Mutating a minibinder against a DeoR family transcriptional regulator

The target was a DeoR family transcriptional regulator from Actinomycetes, possibly a single domain of it.

Target sequence: MDLFKDAQFLSLLFEQPYCRINSVVERCGVSRQTASTWLHALVEAGLLSDVKSGRELLFVNHDFLAVLTRPE

Starting minibinder sequence: HDYLEEFLERVARYIEAGRLDVAKRRLEALKSRIERMHEKVVETLKTGKLSESQFNLFTLLKSMLEQKIEKLEKKIEAVEKAMAS

Backbone model:
């Protein structure tokens, strides 16, 4: 059961160069607390950065952002 | 909202338009970033903040993405061969 939610979480990270806590909640069906814990663990590990964008906290994969959103 | 699929679709359109140099550069850039992510995930595993099952799932997703990239690379080769005829 937790393995399935892990798969959904990791798939989201490959689809999106950035996401919010609610993105994980909606995709994975986990609580906001669980989503926050997961995302901050990846920030601590250096895979993501937490960035304020106005009133929102975004979790950014800079490697993917650099390539996936670049104009051609 | 699948940014990765949109990226791959754009590469396919570059190939169809004959812009093979752009398609190649975009795919190489993606491959390079995937490898940097893999390095960070390996380090996360060593620190105990990522489970072995999460690492295995990441590796599977990476492999599936690499297969999609290879398919596009083979299309580029086919177009190059046709243009050289």
């Amino acid at each position: 059961m937790d393995l399935f939610k892990d798969a959904q979480f990791l798939s989201l990270l490959f689809e999106q160069p950035y996401c919010r806590i609610n993105s994980v909640v909606e995709r994975c069906g986990v609580s906001r607390q669980t989503a926050s814990t997961w995302l901050h663990a990846l920030v601590e590990a250096g895979l993501l950065s937490d960035v304020k964008s106005g009133r929102e906290l975004l979790f950014v994969n800079h490697d993917f952002l650099a390539v996936l959103t670049r104009p051609e | 909202h699948d940014y990765l699929e949109e990226f791959l679709e754009r590469v396919a359109r570059y190939i169809e338009a004959g812009r093979l140099d752009v398609a190649k550069r975009r795919l190489e850039a993606l491959k390079s970033r995937i490898e940097r992510m893999h390095e960070k995930v390996v380090e996360t595993l060593k620190t105990g903040k990522l489970s072995e099952s999460q690492f295995n799932l990441f590796t599977l997703l990476k492999s599936m993405l690499e297969q999609k990239i290879e398919k596009l690379e083979k299309k580029i080769e086919a177009v190059e061969k046709a243009m050289a005829s």

All structures and binding outcomes here were predicted by a model, not measured.

Round 1 tried Y3F/R36M, and computed binding stayed about level. In the binder's first helix, Phe3 gave up the tyrosine's hydrogen bond to target Tyr18 but packed against that residue and kept the backbone bond to target Glu15. In the second helix, Met36 replaced a salt bridge to target Asp63 with simple packing. The new packing may have offset the lost polar contacts. The starting design remained the parent sequence.

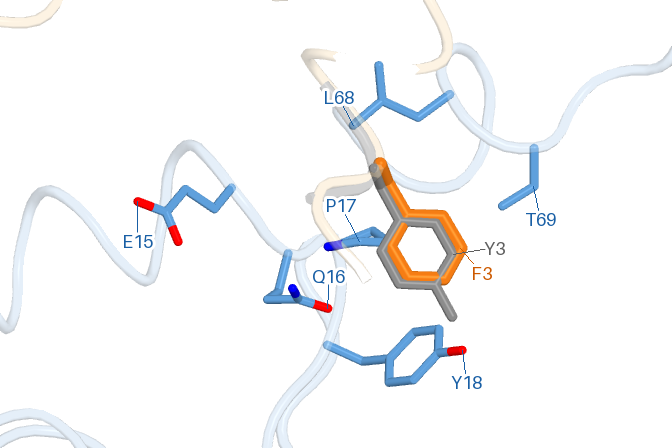
Y3F near target Glu15, Gln16, Pro17 and Tyr18, with the old side chain gray, the new one orange and target residues blue. Here and below, any dashes link polar atoms that lie close in one sampled model; the description keeps to bonds found in a majority of the models.

Round 2, R26A/V41L, gave a predicted loss. Binder Arg26, in the second helix, had formed a salt bridge with target Glu72 and a hydrogen bond to the backbone of target Arg70, while binder Val41 only grazed target Leu47. Alanine can make neither bond, a plausible cause, but the model could not place the variant reliably and the mutations were not separated.

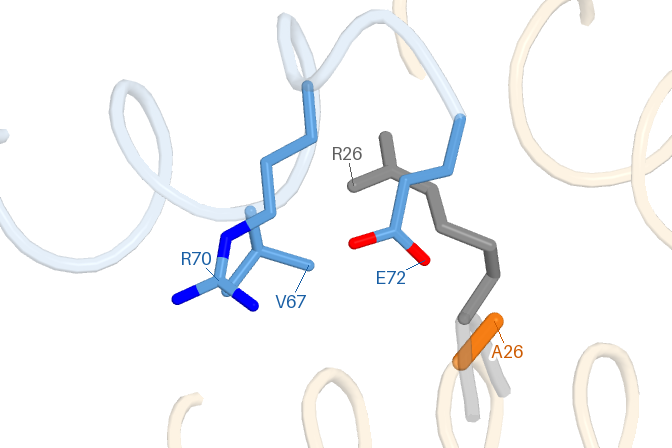
R26A beside target Val67, Arg70 and Glu72.

With H1K/R10N in round 3, computed binding went down. The binder's N-terminal His1 had bonded through its backbone to target Gln16, which lysine could in principle also do. Binder Arg10, in the first helix, had formed a salt bridge with target Glu72, which neutral asparagine cannot. No dependable complex emerged.

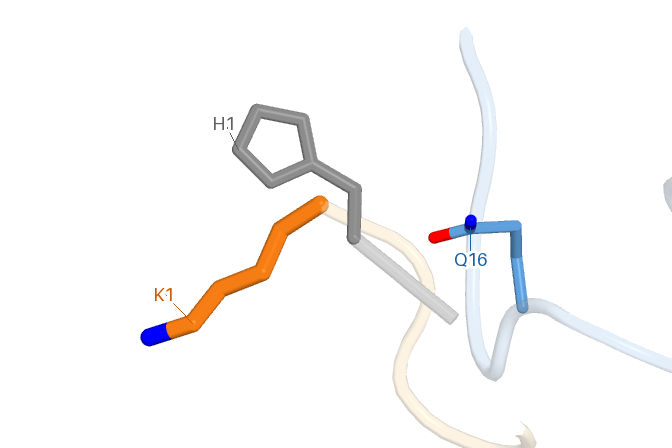
H1K beside target Gln16.

Round 4 took R10N alone, and the design was again less likely to bind, by the model, with its placement uncertain. This mutation was therefore enough for a loss, suggesting that this parent relied on a long, positive side chain reaching target Glu72.

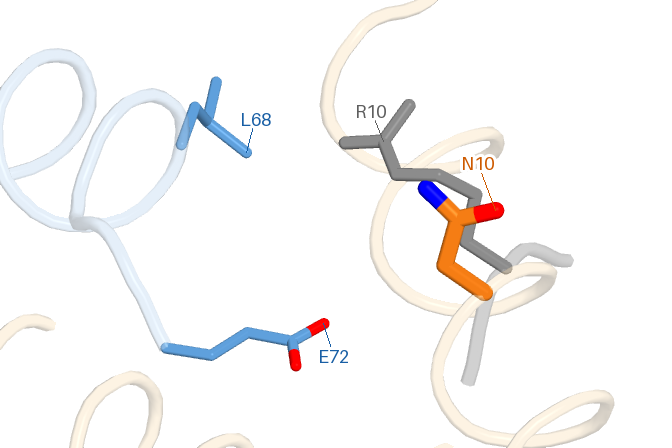
R10N with target Leu68 and Glu72.

In round 5, R10N/Q54L brought a predicted loss and no trustworthy structure. Leucine cannot make the hydrogen bond that binder Gln54, in the third helix, had made to target Asp6. Because R10N was unfavorable by itself, the effect of Q54L remained unknown.

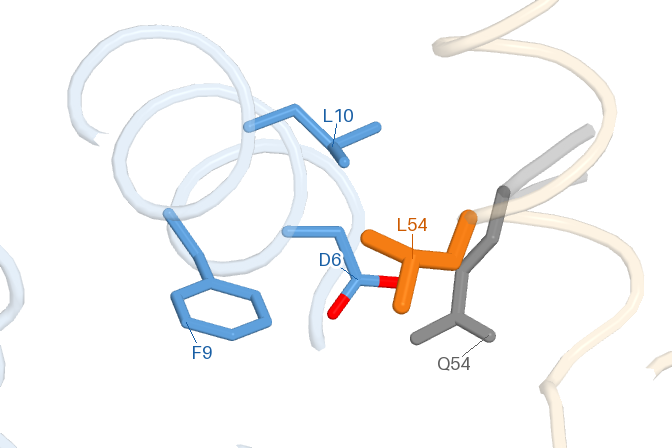
Q54L near target Asp6, Phe9 and Leu10.

Round 6 tested Q54N, and computed binding fell. Asparagine keeps the amide but is one carbon shorter, so it may have failed to reach target Asp6. The predicted complex was too uncertain to confirm this.

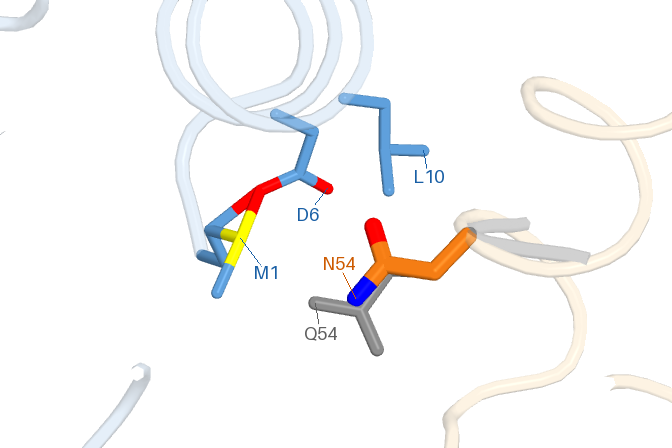
Q54N near target Met1, Asp6 and Leu10.

Y14N/R26L, in round 7, made binding less likely, by the model. Binder Tyr14, in the first helix, had hydrogen-bonded to target Glu72, the same residue that paired with binder Arg26. A short amide and a hydrocarbon probably served that glutamate poorly, although the variant had no reliable placement and neither mutation could be blamed alone.

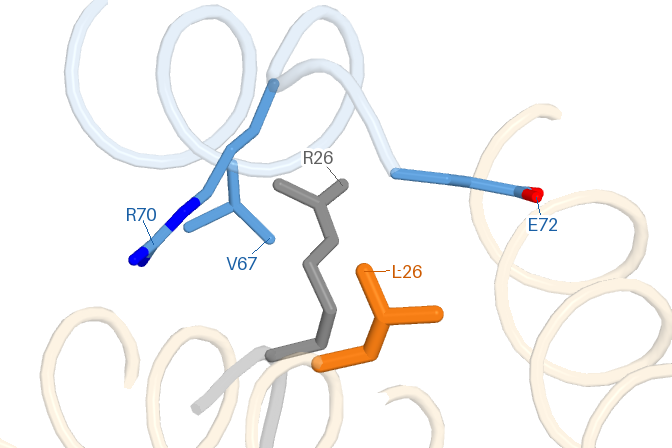
R26L with target Val67, Arg70 and Glu72.

Round 8 introduced H1F/F7W, for a predicted loss. Binder Phe7, in the first helix, had rested on target Val67 and Leu68, and binder His1 had bonded to target Gln16. Tryptophan may have been too bulky for that hydrophobic patch, but the paired mutation and an unsettled structure left this open.

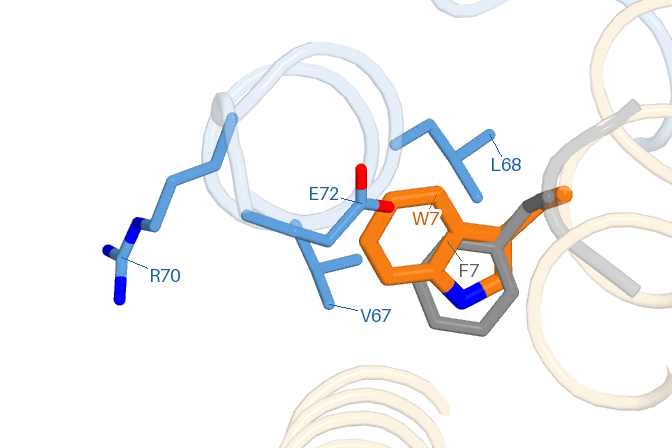
F7W overlaid on the parent's pose, near target Val67, Leu68, Arg70 and Glu72.

Round 9 introduced D2N/A29E, for a large predicted gain. In the binder's N-terminal loop, Asp2 had sat close to the like-charged target Glu15, and Asn2 kept the packing without the charge. In the second helix, Ala29 had scarcely reached target Val67, whereas Glu29 formed a salt bridge with target Arg70. Binder Tyr3 also gained contact with target Leu68, and binder Tyr14 bonded to the backbone of target Pro71. Better charge matching was a likely reason, though each mutation's share was unknown. This became the parent sequence.

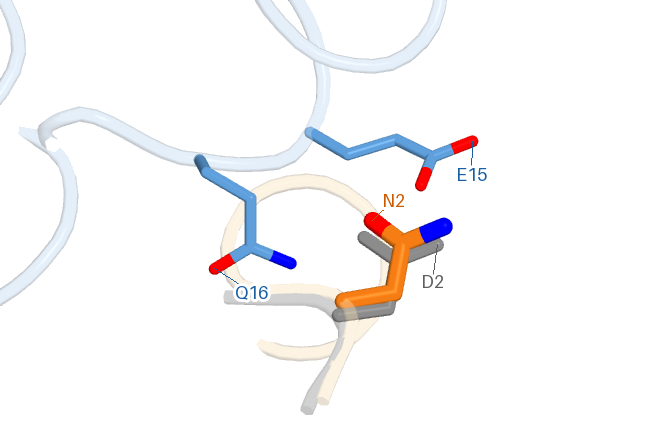
D2N beside target Glu15 and Gln16.

H1S in round 10 left computed binding essentially unchanged. Binder Ser1 kept the hydrogen bond to target Gln16, presumably because a backbone bond asks little of the side chain. Binder Tyr3 lost its packing against target Tyr18, and the mutation was not kept.

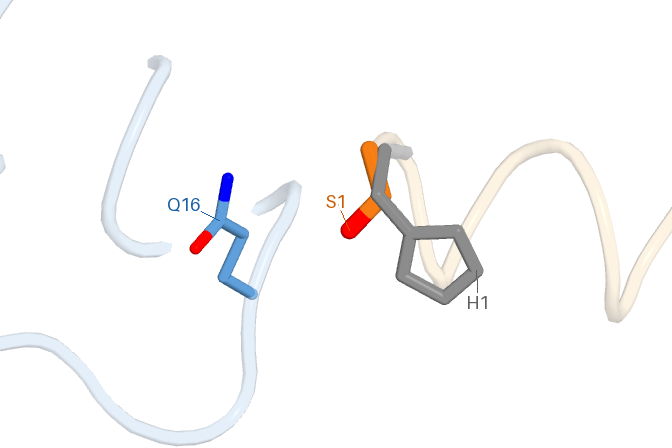
H1S beside target Gln16.

In round 11, L4F raised computed binding. Binder Leu4, in the first helix, had lain against target Phe14, yet its replacement found no consistent contact. The binder shifted: its Tyr3 moved its backbone bond from target Glu15 to Phe14, its Glu29 added packing against target Arg70, and its first two residues lost their contacts with target Gln16 and Glu15. These contacts did not clearly explain the gain. L4F joined the parent sequence.

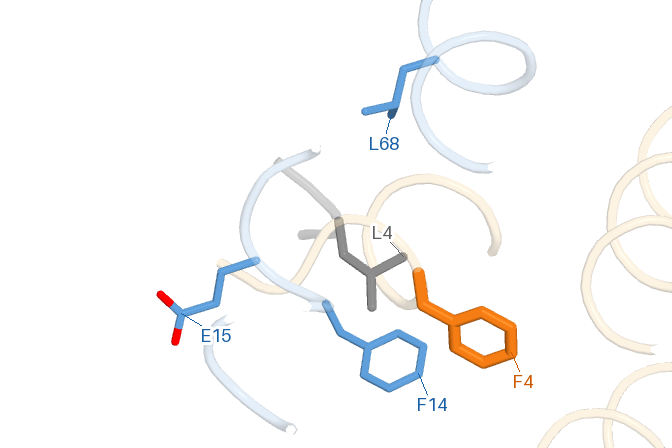
L4F with target Phe14, Glu15 and Leu68.

After R26H/S53V in round 12, the design was far less likely to bind, by the model. Binder Arg26 had been bonding to the backbones of target Val67 and Glu72, and binder Ser53, in the third helix, to target Trp38. Histidine is shorter than arginine and valine has no hydroxyl, so either site may have lost its bonds. No credible complex was available to check.

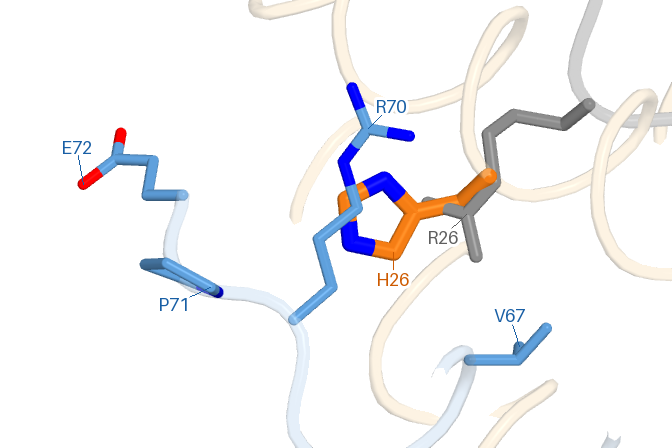
R26H near target Val67, Arg70, Pro71 and Glu72.

Round 13, L60Y, produced a large predicted loss. Binder Leu60, in the third helix, had nestled against target Asp6, Ala7 and Leu10. A larger, polar-tipped ring probably did not fit against that helix, although the model could not settle on a placement.

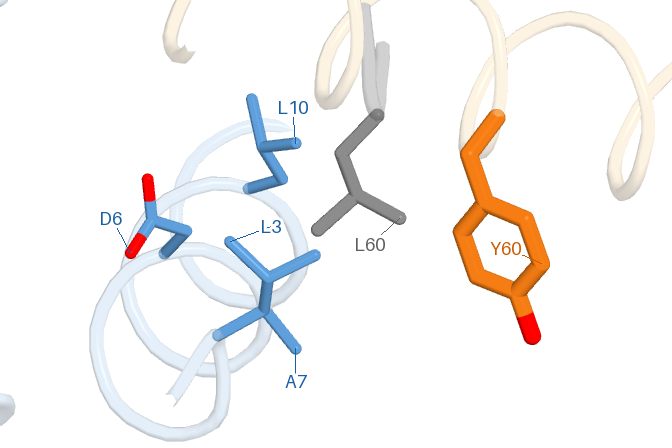
L60Y overlaid on the parent's pose, near target Leu3, Asp6, Ala7 and Leu10.

Round 14 tested R33M, and computed binding went up. Binder Arg33, in the second helix, had touched target Val67 and formed a salt bridge with target Asp63. Met33 lost the bridge but packed against both residues and also target Phe64, suggesting that a flexible hydrophobic chain suited this spot. The binder shifted again, restoring its N-terminal contacts with target Glu15 and Gln16, while its Lys40 lost a bond to the backbone of target Gly46. R33M was carried forward.

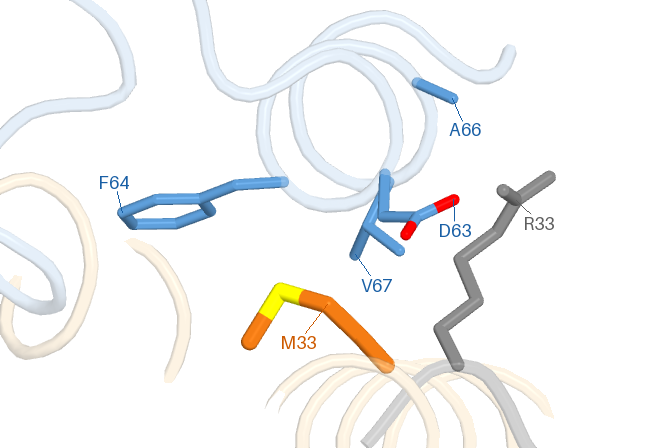
R33M among target Asp63, Phe64, Ala66 and Val67.

F4L/R26K yielded a predicted gain in round 15. Binder Phe4 had only brushed the target, and the restored Leu4 again packed against target Phe14. Binder Arg26 had bonded to the backbone of target Val67 while lying near the positive charge of target Arg70. Lys26 bonded to the backbone of Arg70 without that close approach of charges. Elsewhere, binder Lys40 regained its bond to target Gly46, and binder Ser53 bonded to target Asp6. Better packing or reduced repulsion could have helped, but neither was isolated. Both mutations entered the parent sequence.

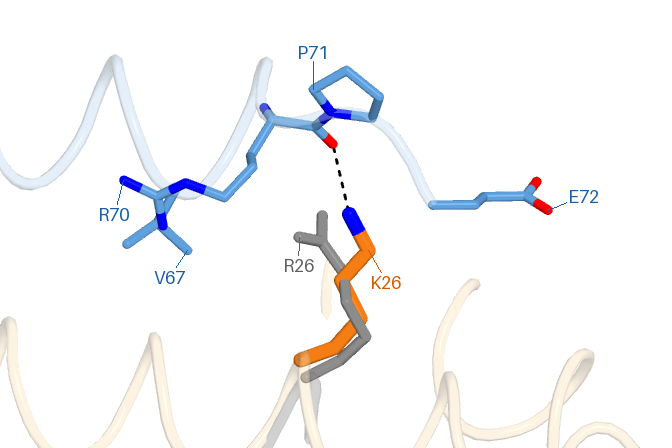
R26K near target Val67, Arg70, Pro71 and Glu72.

Round 16 applied H1S to this parent, with no appreciable predicted change. The backbone bond to target Gln16 again survived, and the binder kept His1.

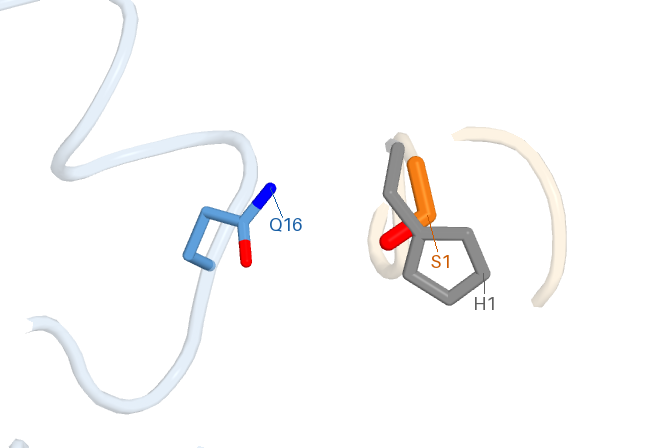
H1S with target Gln16.

With Q54D in round 17, computed binding dropped sharply. Binder Gln54 had hydrogen-bonded to target Asp6 and packed against target Leu10. Asp54 instead bonded to the backbones of target Leu3 and Phe4, close to the negative target Asp2. Binder Ser53 lost its bond to target Asp6, and the binder's loop residues Lys49 and Leu50 lost their packing against target Ala41 and Leu42. A short acid probably suited this acidic region poorly, and the mutation was discarded.

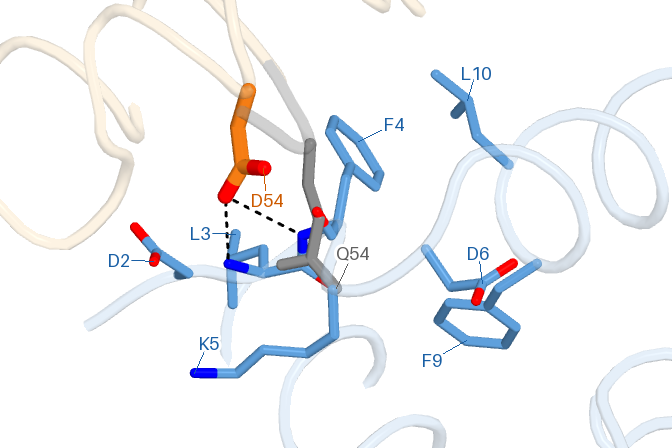
Q54D near target Asp2, Leu3, Phe4, Asp6 and Leu10.

The best design came from round 15. It carried D2N/R26K/A29E/R33M, had a confidently modelled interface and showed a large predicted gain over the start.

Final sequence: HNYLEEFLERVARYIEAGRLDVAKRKLEELKSMIERMHEKVVETLKTGKLSESQFNLFTLLKSMLEQKIEKLEKKIEAVEKAMAS

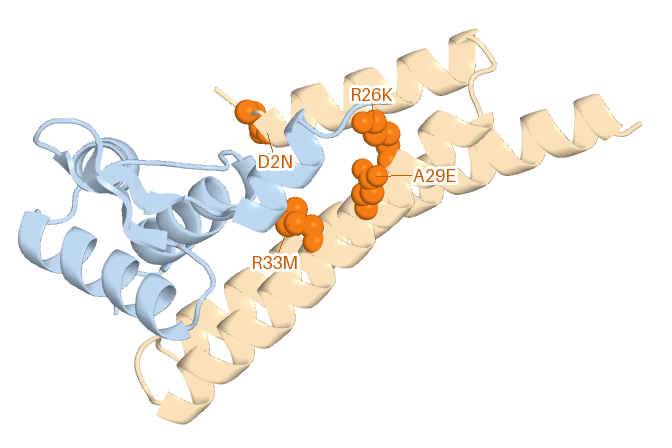
The whole final complex, with the target pale blue, the binder pale orange and side chains that differ from the start as orange spheres.

Overall, the predictions favored a hydrophobic center with well-matched polar edges. In the center, binder Leu4, Phe58, Leu61 and Leu65 covered target Phe14, binder Leu57 lay along the target's first helix, and binder Phe7 and Met33 together covered target Phe64, Val67 and Leu68. Methionine was preferred to arginine at position 33.

At the edges, the favored binder had a neutral residue at 2 beside target Glu15, an acid at 29 facing target Arg70, a long hydrogen-bond donor such as lysine at 26, and glutamine at 54 reaching target Asp6. The evidence for positions 2, 26 and 29 came only from paired mutations. Target Glu72 appeared to want a positive partner, supplied at first by binder Arg10 and Arg26 and in the final model by binder Arg19. Position 1 accepted histidine or serine. The predictions argued against asparagine at 10 in the starting design, asparagine or aspartate at 54, tyrosine at 60 and, less certainly, tryptophan at 7.